The target is an antitoxin SocA-like Panacea domain-containing protein from Mycoplasmatota.

Target sequence: MEGINITNFLKYLFAYYYIDTGEREVYRTWVQKILWFTHWKFYRMYQIPFFSENFQSYKYGPISWTVLQTQFFGIESFKNSQYNIDEILDFHQNNLVDEFKNRLKEDFLNDFNEDFGETFDENQIKGDLDLRWSCFVFVFEKLKKFRPKDLINLSHSQKSFKIAAKNPHSKVIFNETILDDEEISILES

Starting minibinder sequence: MTKEERREILEEIKELARMAFAMAVFGKELEEIGDPDSPFTKEDIEEMMELIRRIEELLEELEKS

Computed backbone of the complex, before any changes:
């Protein structure tokens, strides 16, 4: 199985954050770490990359350069998106958060079919995407109350980050190094 | 210089610029959060200045080619 497009995934993360919190904007630092730990957790469980690109070790923890170039971090980043911002807020305010999250899941399952090669049938693709969504939600819910600094510090302790940070030739965090990282108790399922 | 050497210089410039941009973006957010370990310490500023100085050196190498 191949990784999915990280930029396209951002719209689901921003919508999920908005329905969960009612906040239109989210810190870039926090988003980068949620994406990293989602990618990290998924690779540890299945040895399959969640995203089609690697993270790089930077001073403030693992980041995706592609994501960092996004101008605005929040639900409004995808103007003319399929999601009505006022409708999402209404769901949030009326405690219908889980109902909308289920809609996001269904949209996710239908949106990424083309990210996989032609050798996979629809049932395999849908099964894989269901595992990715479950991993994302698990990581989001476990880490959502941590401050960006706490998540940065957590990532700094990982061997995979340290190996890339010390490499004189490349700052890329190679997925295989994730397998040697110590367990993170809050992210154990 | 060779095509490979020019490509390597351009890649290093891109990496340095990405690092400086990331430090500015994340440093600003962390400062807004009010963490007492602000990322814009004297050492952080010196590191950003060194990244910029190194970019200038690499650009000068490109101009000589």
């Amino acid at each position: 199985m191949e990784g999915i497009n990280i930029t396209n995934f951002l719209k689901y993360l921003f919508a999920y954050y908005y329905i969960d919190t009612g906040e239109r904007e989210v810190y870039r630092t926090w988003v980068q770490k949620i994406l990293w730990f989602t990618h990290w957790k998924f690779y540890r469980m299945y040895q399959i990359p969640f995203f089609s690109e690697n993270f790089q070790s930077y001073k403030y923890g693992p980041i995706s350069w592609t994501v960092l170039q996004t101008q605005f971090f929040g639900i409004e980043s995808f103007k003319n998106s399929q999601y009505n911002i006022d409708e999402i807020l209404d769901f949030h305010q009326n405690n219908l958060v889980d109902e909308f999250k289920n809609r996001l899941k269904e949209d996710f399952l239908n949106d990424f079919n083309e990210d996989f090669g032609e050798t996979f049938d629809e049932n395999q693709i849908k099964g894989d995407l269901d595992l990715r969504w479950s991993c994302f939600v698990f990581v989001f819910e476990k880490l959502k109350k941590f401050r960006p600094k706490d998540l940065i510090n957590l990532s700094h302790s990982q061997k995979s980050f340290k190996i890339a940070a010390k490499n004189p030739h490349s700052k890329v965090i190679f997925n295989e190094t994730i397998l040697d990282d110590e367990e993170i108790s809050i992210l154990e399922s | 210089m060779t095509k490979e050497e020019r490509r390597e210089i351009l890649e290093e410039i891109k990496e340095l610029a990405r690092m400086a941009f990331a430090m500015a973006v994340f440093g600003k957010e962390l400062e807004e959060i009010g963490d007492p370990d602000s990322p814009f310490t004297k050492e952080d500023i010196e590191e950003m200045m060194e990244l910029i100085r190194r970019i200038e050196e690499l650009l000068e190498e490109l101009e000589k080619s």

Every structure and effect described here is a computed prediction, with no binding measurements behind it.

Design 1 makes the change K42->P in the binder's second helix. K42 has no contacts to describe, since the starting design cannot be placed reliably on the target. Predicted affinity increases greatly, and this becomes the working design. P42 has no lasting contact with the target, so the effect is probably indirect: proline restricts the backbone and may help set the arrangement of the helices.

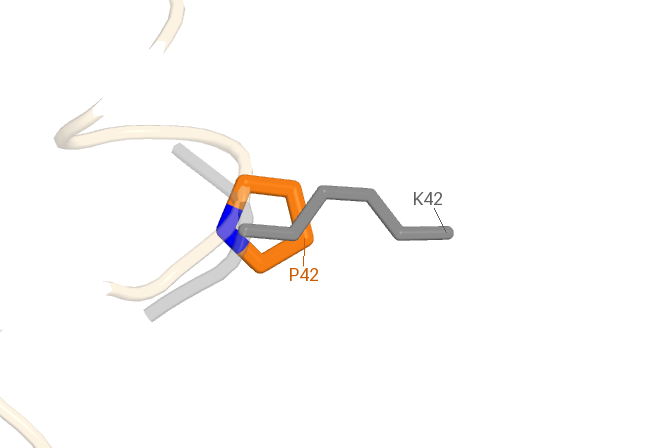
K42->P, with no target residue near enough to draw; close-ups show old side chains in gray, new ones in orange and target residues in blue. These views use one predicted model apiece and draw its polar contacts as dashes; the text follows the consensus of the predictions, so the two can differ.

Design 2 combines D44->E and E47->Q in the second helix. Both original residues form salt bridges with target K59, and D44 also rests against it. The design comes out far behind in the prediction and is dropped. It has no dependable binding pose. Glutamine removes a charge and glutamate repositions another, so either could upset the pairing with the lysine.

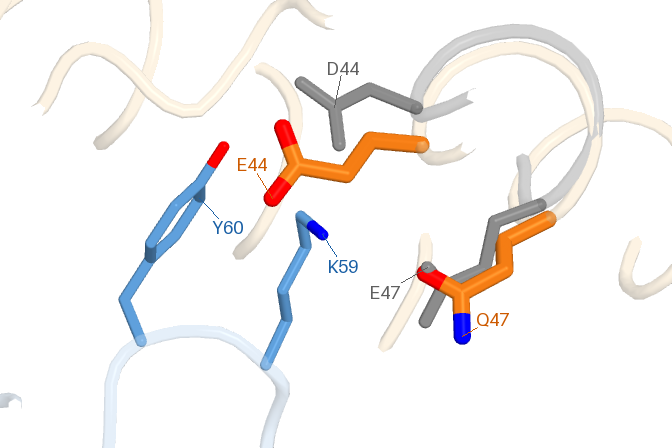
D44->E and E47->Q, overlaid on the working design's pose, with target K59 and Y60.

Design 3 introduces M19->D, F21->V, P39->G and D44->T. In the first helix, M19 lies against target Y58 and K171, and F21 against target W65 and L68. Loop residue P39 grazes target Y60, while D44 pairs with target K59. Together the changes are predicted to improve binding, and all are kept. D19 stays on Y58 and hydrogen-bonds to the K59 backbone, V21 retains W65, and the G39 backbone hydrogen-bonds to Y60. T44 only brushes K59 and Y60. The new hydrogen bonds may outweigh the lost salt bridge, though no single change can be credited.

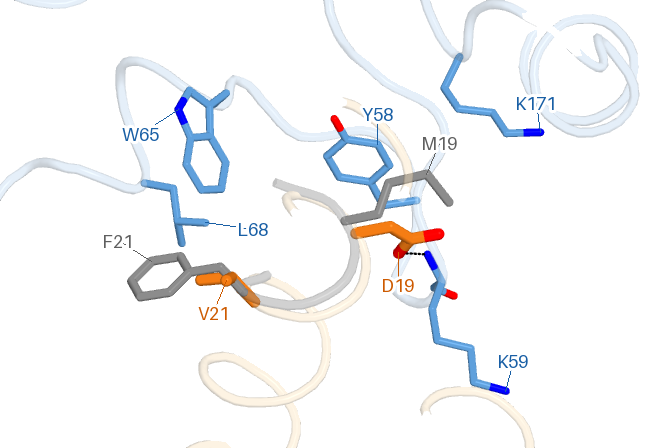
M19->D and F21->V with target Y58, K59, W65, L68 and K171.

Design 4 tests E12->R and D37->I. E12 sits at the fringe of target P168 and H169, and loop residue D37 forms a salt bridge with target K149. Predicted affinity decreases, so the working design stands. R12 remains peripheral, and I37 hardly reaches K149. Binder D35 loses its own bridge to K149, and binder E15 and R18 lose contacts with target Y58, although D19 gains a bridge to target K171. Weaker charge pairing at the loop is a plausible cause.

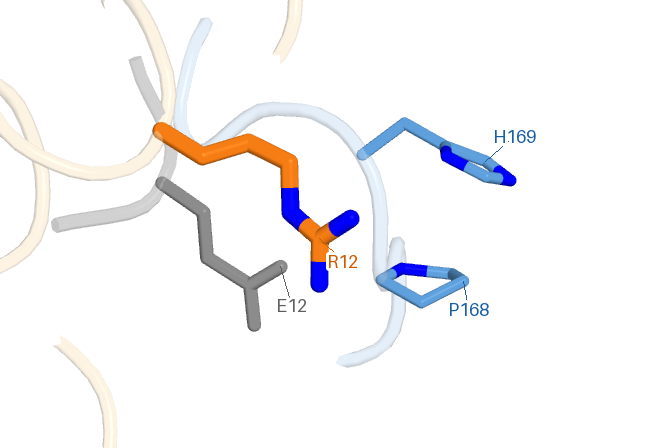
E12->R beside target P168 and H169.

Design 5 makes A22->V and M23->Y in the first helix, where A22 touches target Y58 and M23 lies along target K59. This pair comes out ahead in the prediction and is carried forward. V22 reaches both Y58 and target Y60, and Y23 keeps the K59 contact. Binder D19 gains a salt bridge with target K171, while E15 and R18 lose contacts with Y58. Valine may fill the space by the tyrosines better, and an aromatic ring can cover a lysine's hydrocarbon stem.

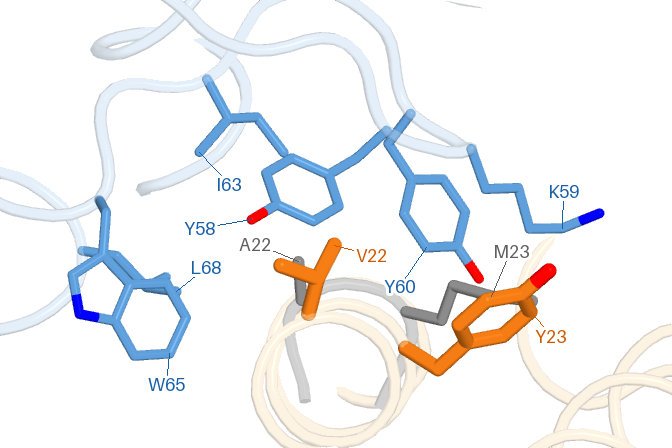
A22->V and M23->Y with target Y58, K59, Y60, I63, W65 and L68.

Design 6 carries R18->V, F26->M, E29->V and I33->F. R18 rests on target W65, F26 nestles among target R28, Q32, Y60, I63 and L68, and I33 contacts target Y27 and P148. E29 lies against Y27 and R28, hydrogen-bonding to the target backbone at R28 and T29 and to T29 itself. Predicted affinity falls sharply, and the changes are discarded. No convincing pose remains. Valine cannot supply glutamate's hydrogen bonds, but the other changes could also contribute.

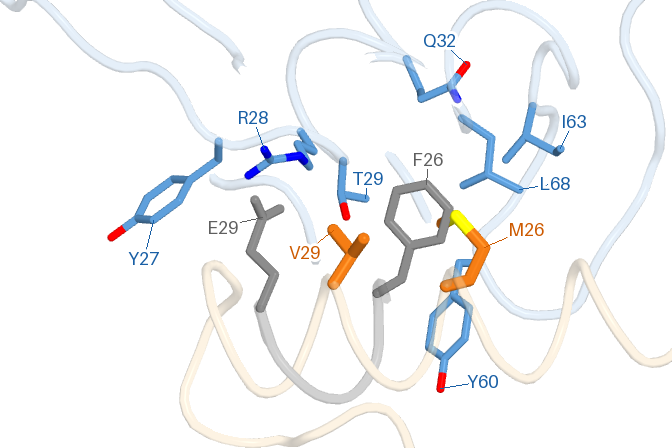
F26->M and E29->V with target Y27, R28, T29, Q32, Y60, I63 and L68.

Design 7 pairs Y23->Q with E29->D, replacing the ring on target K59 and the glutamate bonded to target R28 and T29. The pair is predicted to impair binding and is not kept. Q23 touches K59 and target Y60. D29 preserves the backbone hydrogen bonds but loses the additional bond to T29 and the packing against R28. Elsewhere, binder E15 and R18 regain target Y58, while D19 loses its bridge to target K171. Aspartate may be too short for the whole job, though removing the tyrosine could matter too.

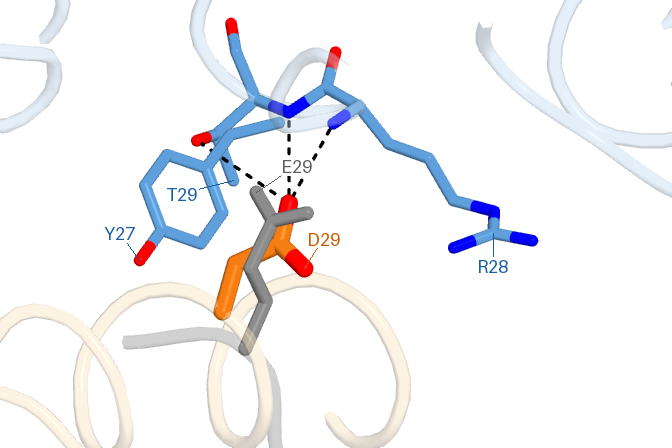
E29->D with target Y27, R28 and T29.

Design 8 makes F26->D and L30->F. F26 occupies the site lined by target R28, Q32, Y60, I63 and L68, and L30 touches target Y60 and I152. The design falls behind in the prediction and is set aside. D26 contacts only target T29 and Y60. F30 keeps leucine's partners and adds T29 and target P148, but binder I33 loses P148 and D35 loses target K149. The extra packing probably cannot make up for putting a small, charged residue in a partly nonpolar site.

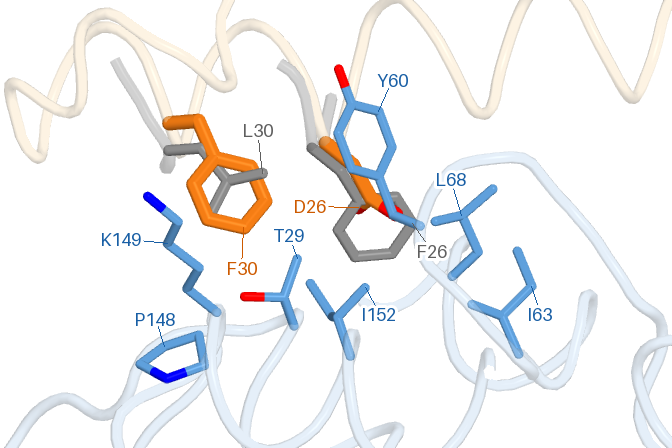
F26->D and L30->F with target T29, Y60, I63, L68, P148, K149 and I152.

Design 9 has one change, E47->K, at a salt bridge with target K59. Predicted affinity decreases, and E47 stays. K47 makes no persistent target contact, and binder T44 also loses touch with K59. Replacing attraction with like charges is the likely cost, which suggests that the lost charge also matters in design 2.

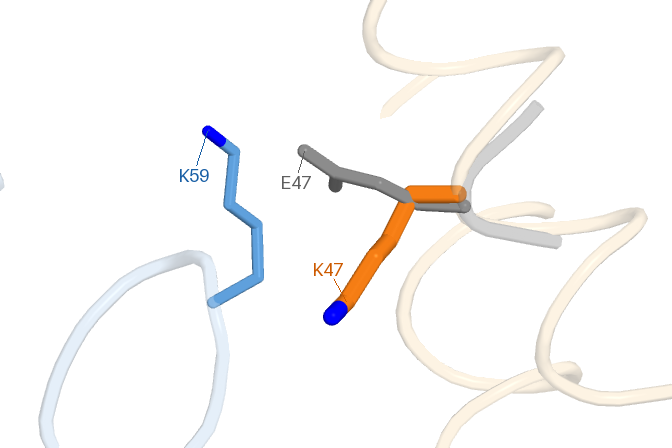
E47->K and target K59.

Design 10 makes only E29->L, at the residue that lies against target Y27 and R28 and hydrogen-bonds to R28 and T29. This is predicted to impair binding severely, and it is rejected. The binder no longer settles into a reliable pose. Leucine has similar bulk but cannot accept hydrogen bonds, so glutamate's polar end appears to be an anchor.

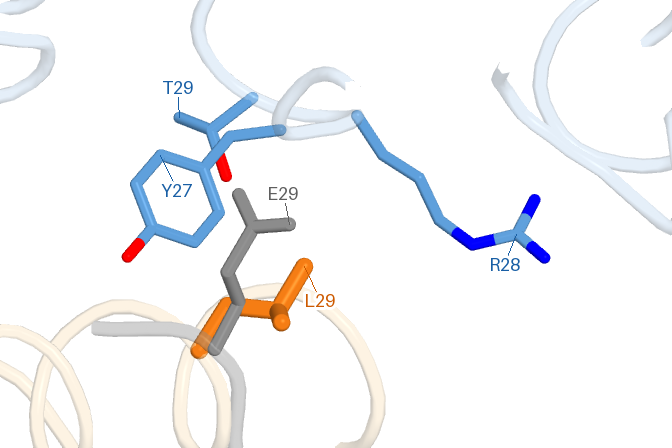
E29->L with target Y27, R28 and T29.

Design 11 combines E29->R, at that same anchor, with L30->A, at the leucine touching target Y60 and I152. It comes out far behind in the prediction and is also dropped. Again no trustworthy pose emerges. Arginine donates hydrogen bonds where the target backbone seems to need an acceptor, and alanine offers little packing, so either may be responsible.

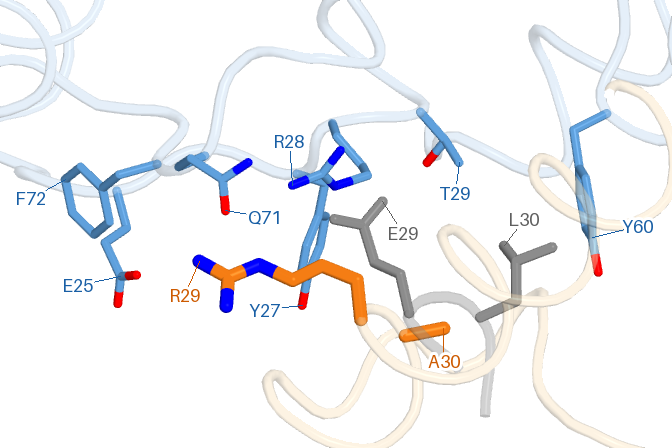
E29->R and L30->A with target E25, Y27, R28, T29, Y60, Q71 and F72.

Design 12 tests L30->V and I33->V. L30 spans target Y60 and I152, and I33 spans target Y27 and P148. A large decrease in predicted affinity follows, so the original residues stay. V30 keeps only Y60 and V33 only Y27, while binder F26 loses target Q32 and T44 loses target K59. Both replacements are still hydrophobic, but they seem too short to reach the target helix bearing P148 and I152.

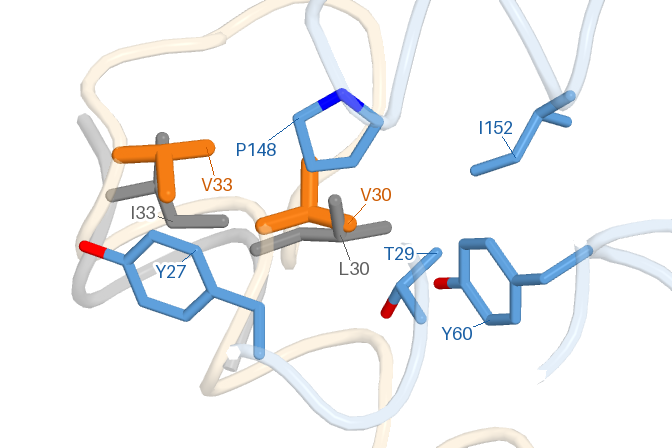
L30->V and I33->V with target Y27, T29, Y60, P148 and I152.

Design 13 makes D19->S and V22->W. D19 rests on target Y58 and pairs with target K171, while V22 sits against Y58 and target Y60. The changes are predicted to impair binding greatly and are discarded. S19 keeps Y58 but has no salt bridge, and binder E15 regains a hydrogen bond to Y58. W22 leaves Y60 and spreads over target Y58, I63, S64, W65 and L68. Broader contact need not mean a better fit: tryptophan may crowd the site, and the missing charge may add to the cost.

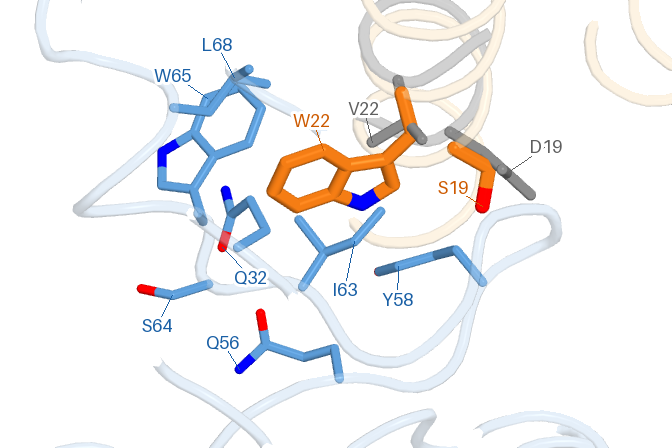
V22->W and D19->S with target Q32, Q56, Y58, I63, S64, W65 and L68.

Design 14 introduces E11->M and D35->E. E11, in the first helix, has no regular target partner, and loop residue D35 leans on target K149. Predicted affinity increases, making this the working design. M11 lies against target H169, and E35 packs against target R147 and forms a salt bridge with it. Binder E8 now touches H169 and makes a backbone hydrogen bond with it, and E12 meets target P168. D19 loses its bridge to target K171, and T44 loses target K59. The longer acid and the added grip on the H169 loop may both help.

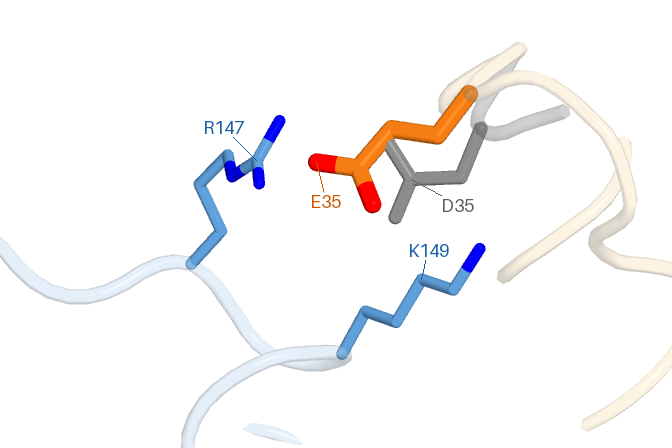
D35->E with target R147 and K149.

Design 15 combines E15->Q and G27->F. In the working design, E15 hydrogen-bonds to target Y58 and the target K171 backbone, and lies against target S170 and K171. Binder G27 just skims target Y60. The prediction puts this design far behind, and neither change is kept. Q15 retains the Y58 bond and K171 packing but loses S170 and the backbone bond. Binder E8 and M11 let go of target H169, although D19 recovers its K171 bridge. F27 still only skims Y60. The glutamate may hold the target loop against the helix, but a contribution from F27 cannot be excluded.

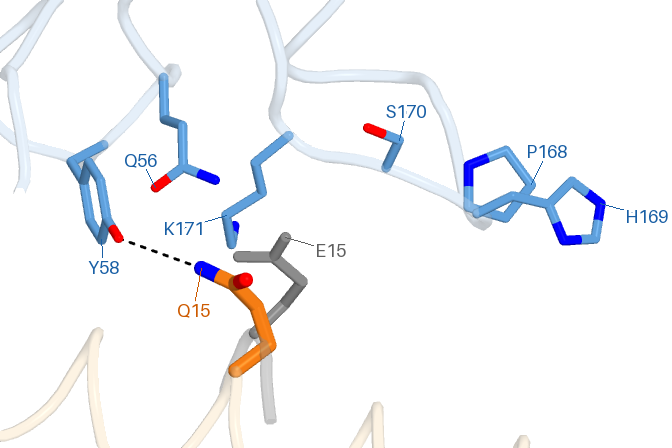
E15->Q with target Q56, Y58, P168, H169, S170 and K171.

Design 14 is the best overall, far ahead of the start in the prediction and with a confidently modelled interface. It carries E11->M, M19->D, F21->V, A22->V, M23->Y, D35->E, P39->G, K42->P and D44->T.

Final sequence: MTKEERREILMEIKELARDAVVYAVFGKELEEIGEPDSGFTPETIEEMMELIRRIEELLEELEKS

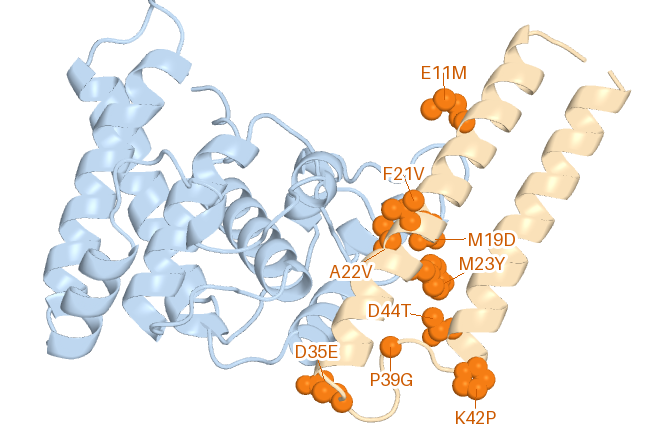
The complete final complex, with the target in pale blue, the binder in pale orange and side chains that differ from the start as orange spheres.

Against this target, the predictions favor a first helix that combines nonpolar packing with well-placed acids. The clearest single-change evidence supports binder E29 at the target R28 and T29 backbone, E47 opposite target K59, and proline at 42, away from the interface.

Combined changes give less certain support to the rest. The modelled interface favors an aromatic F26 by target Y60, I63 and L68, with L30 and I33 covering target Y60, Y27 and P148. Compact valines suit binder positions 21 and 22, by target W65 and Y58, and Y23 suits target K59. At the edges, binder E15 and D19 provide hydrogen bonds around target Y58, M11 covers target H169, and E35 pairs with target R147.

The predictions argue against a nonpolar or basic residue at binder position 29 and a positive charge at 47. They also caution against a small acid at 26, shortening 30 and 33 together, a bulky ring at 22, and removing the acids at 15, 19 or 37.